The target was the [ribosomal protein bS18]-alanine N-acetyltransferase from Pseudomonadota.

Target sequence: MLSAQVEILPLGHGDVDEMLAVEKGVYAFPWTRGNFVDSIVAGYSVWGCRVAGDLVGYFVVMLALDEAHLLNLSVTEKRQGMGFGALLLRHAMQSARRAGAVVLLLEVRRSNTRALALYEHFGFQQIGVRRDYYAAALGREDALVLQHVLEEVSG

Starting binder: MIREKAREVLKEVKEELGDLKPFLDAFNEAVARFKQQPGFGIYPAINKSNLSKKVKRKLLDLAKELSVEEFKELLEEAVKQ

A model of the two together, with the target as the first chain:
Amino acid sequence: MLSAQVEILPLGHGDVDEMLAVEKGVYAFPWTRGNFVDSIVAGYSVWGCRVAGDLVGYFVVMLALDEAHLLNLSVTEKRQGMGFGALLLRHAMQSARRAGAVVLLLEVRRSNTRALALYEHFGFQQIGVRRDYYAAALGREDALVLQHVLEEVSG
Amino acid sequence: MIREKAREVLKEVKEELGDLKPFLDAFNEAVARFKQQPGFGIYPAINKSNLSKKVKRKLLDLAKELSVEEFKELLEEAVKQ
């Protein structure tokens, strides 16, 4: 089948093993199977990008009041640097807007320079630091808290 | 200053919920399930609560200013009251 097409589709319980495989290949401290299952059960926005049927990446977005939180945005190592992260982020922002959010928030490791470059390209702004937030090989690592305004609010 | 403001907000939370113990339990469960990102334990607990939108907003704002441990300590303190 020649489907060179890129598809972004909702993911469900049947996709958890594929997401976990990508997650374990990308992160030293990956989400657990339970974290993915919990996200689906809670009704969070879980979408994946497939190329010729292969899962390339995914995102998880949670809504809290009018704030959307990008809990996870991941792309397989082999497909990084090819624009899939930006594609998924655009879809995550659209998903957040459709759900009524006015901002998209995320936390990112200080050491994750690729993700930081992506978020800076999209105009995310740092609004805080959470000390010792992420697990690390020795101790813990700080998270940068970033925000992007999804639409301007007129008074 | 921020800790005293948090106590005031948690008093409002207790007034709306009546009993903070279920809220503390939900918070602890969520944090335990998201060890990689424990700050996200706060958001599900707030989101699932029966709190008014006004008080939820105050809690979401506090969650951005307090560490998870500070929030837990203050919540535990409020439960004992």

All the structures and binding effects described here were predicted by computer, and none was measured at the bench.

The first step, Q37Y, underperformed the starting design in silico. From a binder loop, Q37 had hydrogen-bonded to the target's W31 while resting against its Y133 and Y134. Tyrosine still touched W31 and Y134, but gave up the hydrogen bond and the Y133 contact. Binder R33 settled more closely against target D38, evidently without compensating. A slim polar side chain seemed to suit this aromatic patch better than another ring, and the starting design remained the baseline.

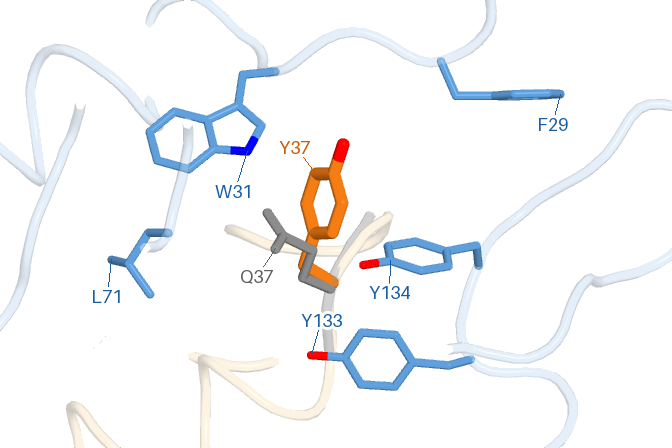
Binder replacement Q37Y, with the old side chain in gray, the new one in orange, and target residues including W31, Y133 and Y134 in blue. Only one of the repeated predictions is pictured each time, with dashes for its possible hydrogen bonds; the discussion ignores those that don't recur across predictions.

Step two combined F34W with P44A and outperformed the baseline in silico by a wide margin. At loop position 34, tryptophan lay against target W31 and N35, just as phenylalanine had. At position 44, in helix 3, proline and alanine alike only grazed target Y44 and M62. A larger ring may have covered its partners more fully, and removing a proline may have steadied the helix, but the credit could not be divided. Both replacements entered the baseline.

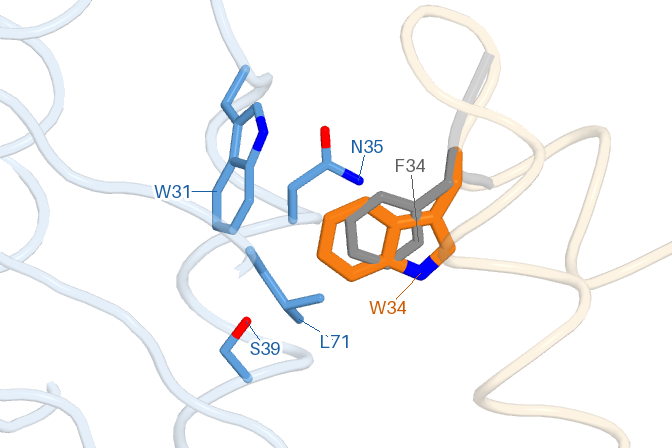
F34W beside the target's W31, N35, S39 and L71.

R33K, in helix 2, left the computed standing essentially unchanged. Lysine preserved both the backbone hydrogen bond to target N35 and the salt bridge to target D38, and also leaned against that aspartate. Either positive side chain apparently served, and the baseline kept its arginine.

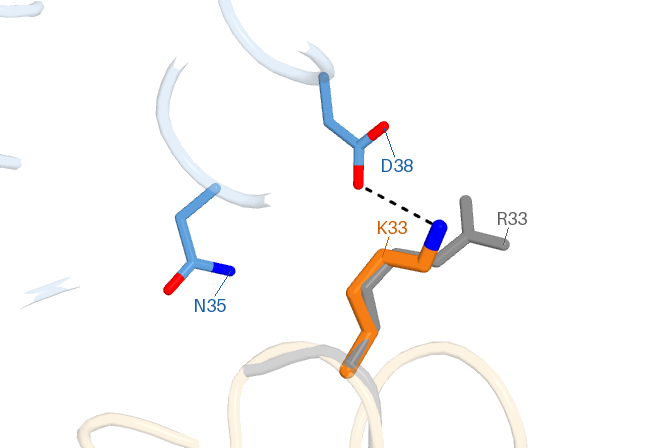
R33K with target residues N35 and D38.

Next came P38Y, which underperformed badly in silico. The proline, early in helix 3, had rested on target Y133. Tyrosine touched Y133 and R140 of the target and made a backbone hydrogen bond with Y133. Its neighbours rearranged too: binder K35 gained a hydrogen bond to target R140, and binder Q36 to target N35 and A135, while binder G39 lost its backbone bond to Y133. Perhaps that bond, or the local shape set by proline, mattered more than the additions. The proline stayed.

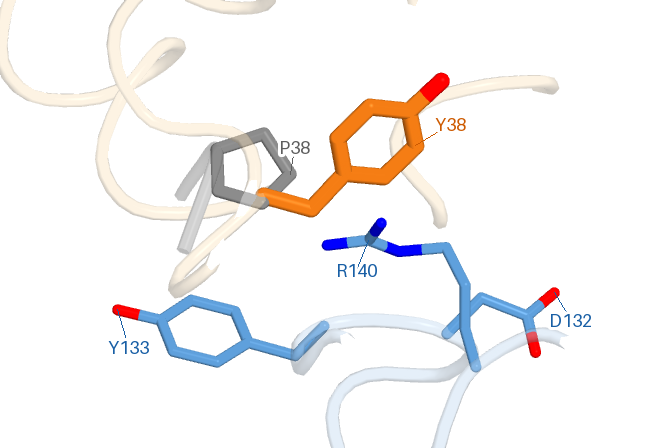
P38Y near the target's D132, Y133 and R140.

The fifth step paired K64R with L66D, and the result underperformed the baseline in silico. In helix 4, K64 had formed a salt bridge with target E67 and lain against target L105. Arginine held the bridge but lost the leucine, and binder L60 slipped off target A64. At binder loop position 66, aspartate only brushed target R130, like the leucine before it, so the opposite charge brought no salt bridge. The looser packing may explain the decline, though either replacement could have been responsible. Neither was kept.

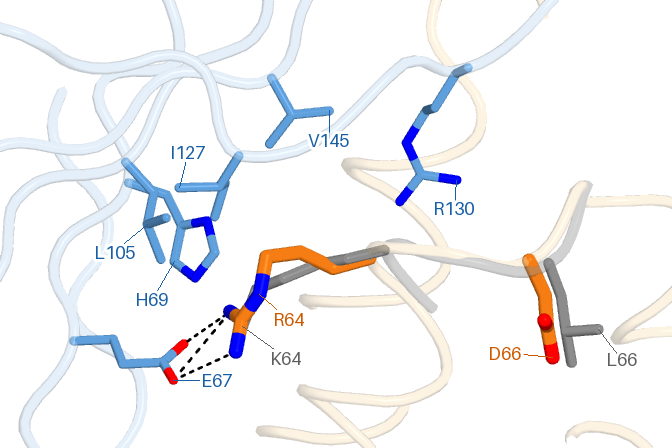
K64R and L66D with target residues including E67, L105 and R130.

With W34N, the design underperformed in silico. Where tryptophan had covered target W31 and N35, the small, polar asparagine lost W31 and scarcely reached N35. Since phenylalanine had also touched both, this suggested that the site favored a broad aromatic face, although it did not settle how much F34W had contributed earlier. W34 was retained.

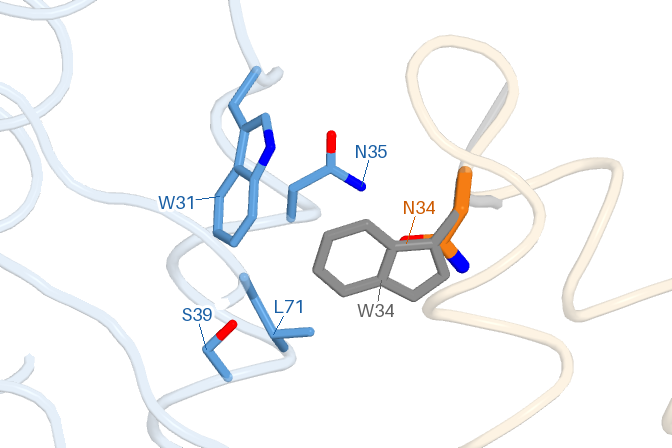
W34N facing the target's W31 and N35.

Q36G and F40I together performed on a par with the baseline in silico. Binder loop residue Q36 had been touching target F29, whereas glycine made only glancing contact with target Y133 and Y134. In helix 3, F40 had sat against target L71 and E107, and isoleucine kept L71 while exchanging E107 for W31. One hydrophobic side chain seemed able to stand in for another, unless the two replacements offset each other. The baseline did not change.

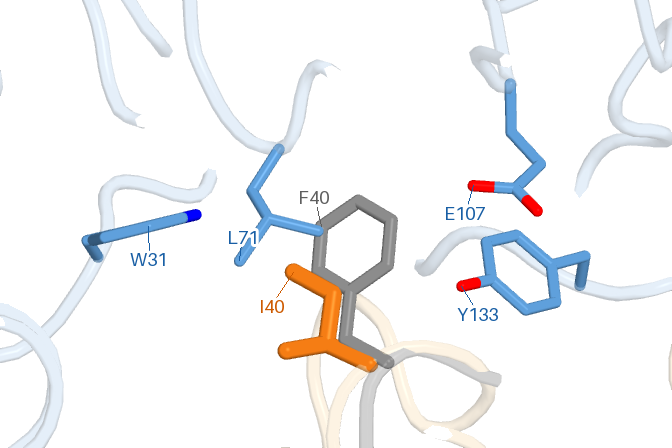
F40I among target residues W31, L71, E107 and Y133.

In step eight, I42M outperformed the baseline in silico. The isoleucine, in helix 3, had no consistent contact with the target, and methionine only skimmed target R130, so the contacts hardly explained the gain. Methionine is unbranched and generally sits more comfortably in a helix, which may have helped the binder hold its shape. M42 was carried forward.

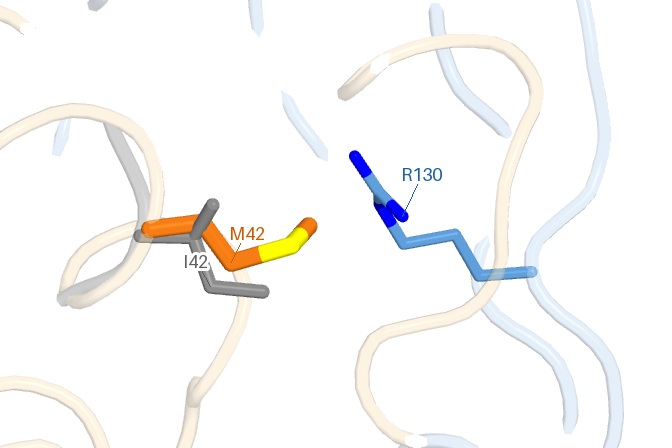
I42M near the target's R130.

The replacement R57K made no real difference to the prediction. From helix 4, both side chains lay along target L65 and formed salt bridges with target D66 and E67. A long aliphatic stem ending in a positive charge matches a leucine flanked by acids, and both residues offer one. R57 remained.

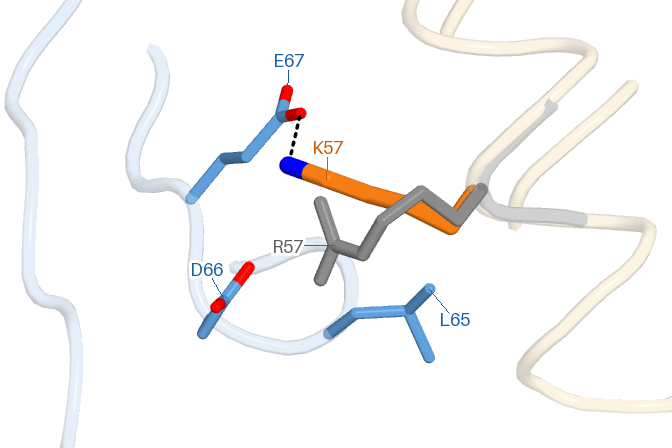
R57K with the target's L65, D66 and E67.

F40H likewise matched the baseline in silico. Histidine kept the contact with target L71, left target E107, and reached target M62 and Y44, hydrogen-bonding to the tyrosine. The new bond brought no net benefit, possibly because burying a polar ring carries its own cost. Phenylalanine, isoleucine and histidine had all touched L71, which may have been this position's main job. The baseline kept F40.

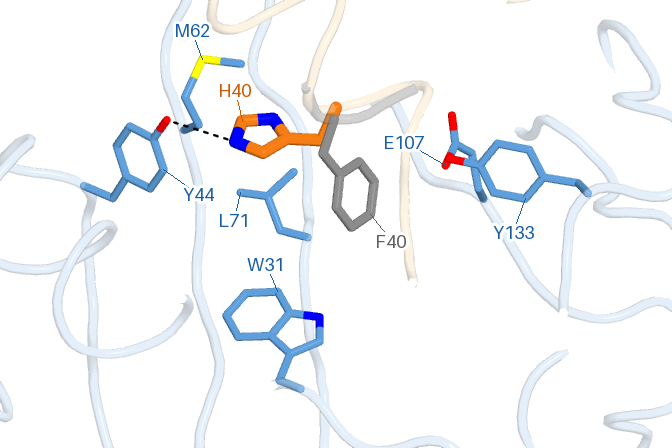
F40H surrounded by target residues including Y44, M62, L71 and E107.

Step eleven, D19S, was neutral in the model. Neither aspartate nor serine engaged the target from this binder loop, so removing the charge presumably changed little at the interface. It was not adopted.

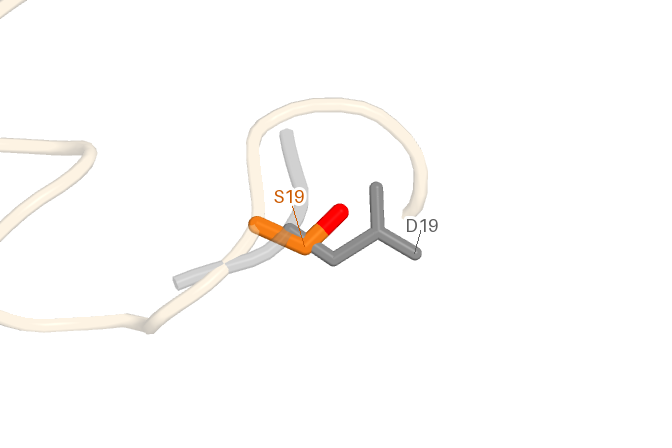
D19S, with no target residue close enough to be drawn.

When P38G and R57I were made together, the design underperformed severely in silico. Glycine offered a backbone hydrogen bond to target Y133 in place of proline's packing. Isoleucine still touched target L65 but could not form the salt bridges to target D66 and E67. Binder L60 also lost target A64 and E67, while binder Q37 gained packing against target W31. Lost rigidity at 38 and lost charge at 57 were both plausible causes, and this step could not separate them. Both were discarded.

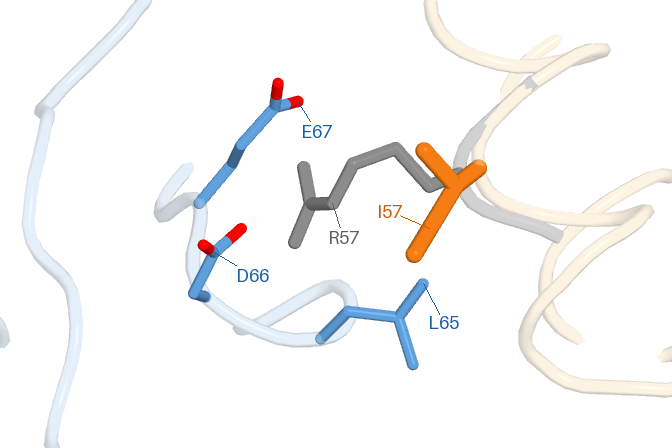
R57I beside target residues L65, D66 and E67.

K53G came out level with the baseline in silico. The lysine, in helix 4, had rested against target L65, which glycine hardly reached. That contact appeared dispensable, perhaps because binder K56, R57 and L60 also bordered the same leucine. With nothing gained, K53 stayed.

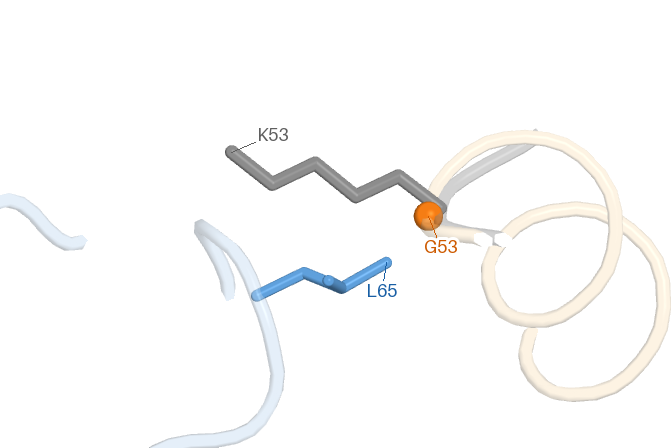
K53G next to the target's L65.

Step fourteen introduced M42R and A44D, and it heavily underperformed the baseline in silico. Arginine brought a positive charge close to target R130, which methionine had merely skimmed. Aspartate hydrogen-bonded to target Y44, but placed a charge by the largely nonpolar Y44 and M62 surface that alanine had lightly touched. Elsewhere, binder K64 lost target L105, and binder L66 lost a backbone hydrogen bond to R130. Repulsion, the cost of stripping water from a carboxylate, or both could have unsettled the interface. The pair was dropped.

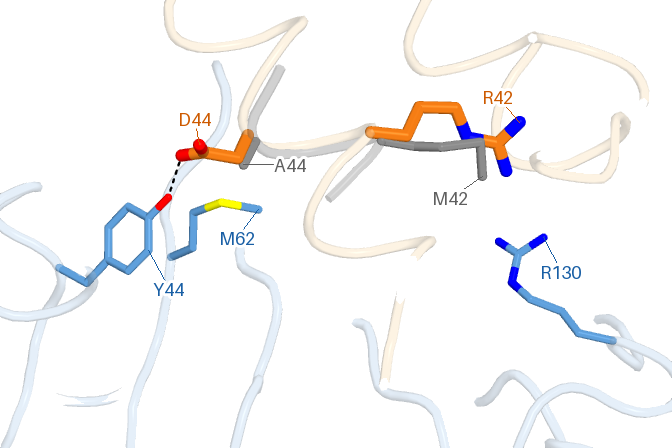
A44D and M42R with the target's Y44, M62 and R130.

The combination of R57N and K64N also underperformed by a large margin in silico. N57 still met target L65 but had no salt bridges to target D66 and E67. N64 lost both the bridge to E67 and the firm contact with target L105, remaining only loosely near those residues and the target's H69 and R130. The individual costs were unknown, but short neutral side chains seemed a poor match for this acidic stretch. R57 and K64 were retained.

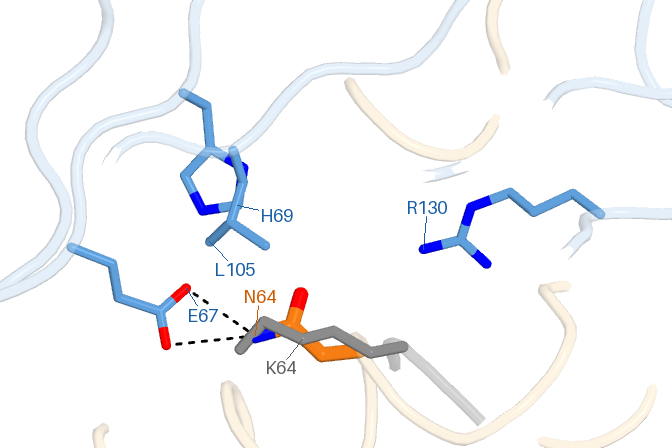
K64N near target residues E67, H69, L105 and R130.

G39S outperformed the baseline in silico. Glycine, in helix 3, had contributed only a backbone hydrogen bond to target Y133. Serine preserved it, added hydrogen bonds to target E107 and Y133, and nestled against the target's R130 and Y133. A small hydroxyl apparently found polar partners without displacing the backbone. S39 joined the baseline.

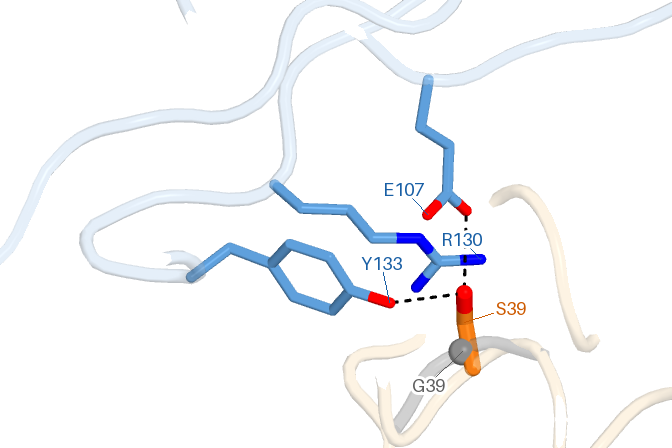
G39S among the target's E107, R130 and Y133.

Step seventeen, N47V with V68I, roughly tied the baseline in silico. In helix 3, N47 had hydrogen-bonded to the backbone of target L63 and touched target A64. Valine kept A64 and traded the bond for contact with target M62. In helix 5, V68 had only brushed target R130, whereas isoleucine lay against target Y133. Binder L60, meanwhile, lost target E67. Gains and losses may have cancelled, and neither replacement was kept.

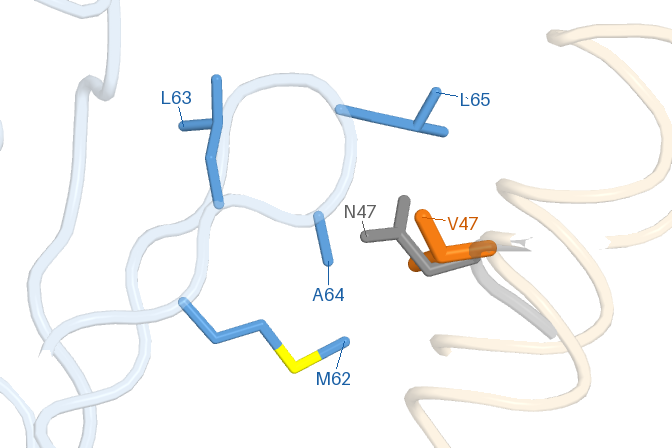
N47V beside target residues M62, L63, A64 and L65.

The best design overall was therefore the one from step sixteen, carrying F34W, G39S, I42M and P44A. It far outperformed the starting binder in silico, and its interface was predicted with confidence.

Final binder: MIREKAREVLKEVKEELGDLKPFLDAFNEAVARWKQQPSFGMYAAINKSNLSKKVKRKLLDLAKELSVEEFKELLEEAVKQ

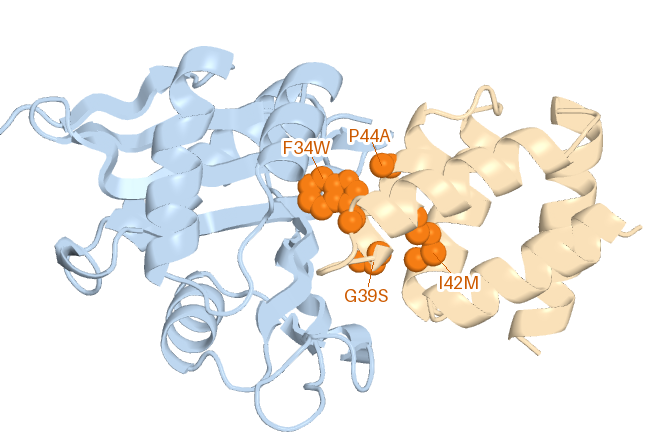
The whole final complex, with the target in pale blue, the binder in pale orange, and the side chains that differ from the start as orange spheres.

Taken together, the predictions favored a large aromatic at binder position 34 against target W31 and N35, with arginine or lysine at 33 facing target D38. Around the target's W31, E107 and Y133, they favored glutamine at binder position 37, proline at 38 and a small hydrogen-bonding serine at 39. Position 40 accepted several side chains that reached target L71. Methionine was preferred at 42, and alanine at 44 came with the largest gain, though it was never tested alone. Binder Y43, which touched target M62 and H69 and hydrogen-bonded to target R130, was never varied, so its importance remained untested.

Along helix 4, the modelled interface favored long, positive side chains facing the target's L65, D66 and E67: arginine or lysine at binder position 57 and lysine at 64, with L60 packed between them. Positions 19 and 53 were forgiving, as were 36, 47 and 68 in the pairs tried.

The predictions argued against tyrosine at binder position 37 or 38 and a small polar residue at 34. On the evidence of paired replacements, they also discouraged glycine at 38, charges at 42 and 44, K64R with L66D, and neutralizing the positive face of helix 4. Extra contacts alone did not ensure better predicted binding, and the clearest gain from new contacts came from a small side chain that added hydrogen bonds while preserving the one already there.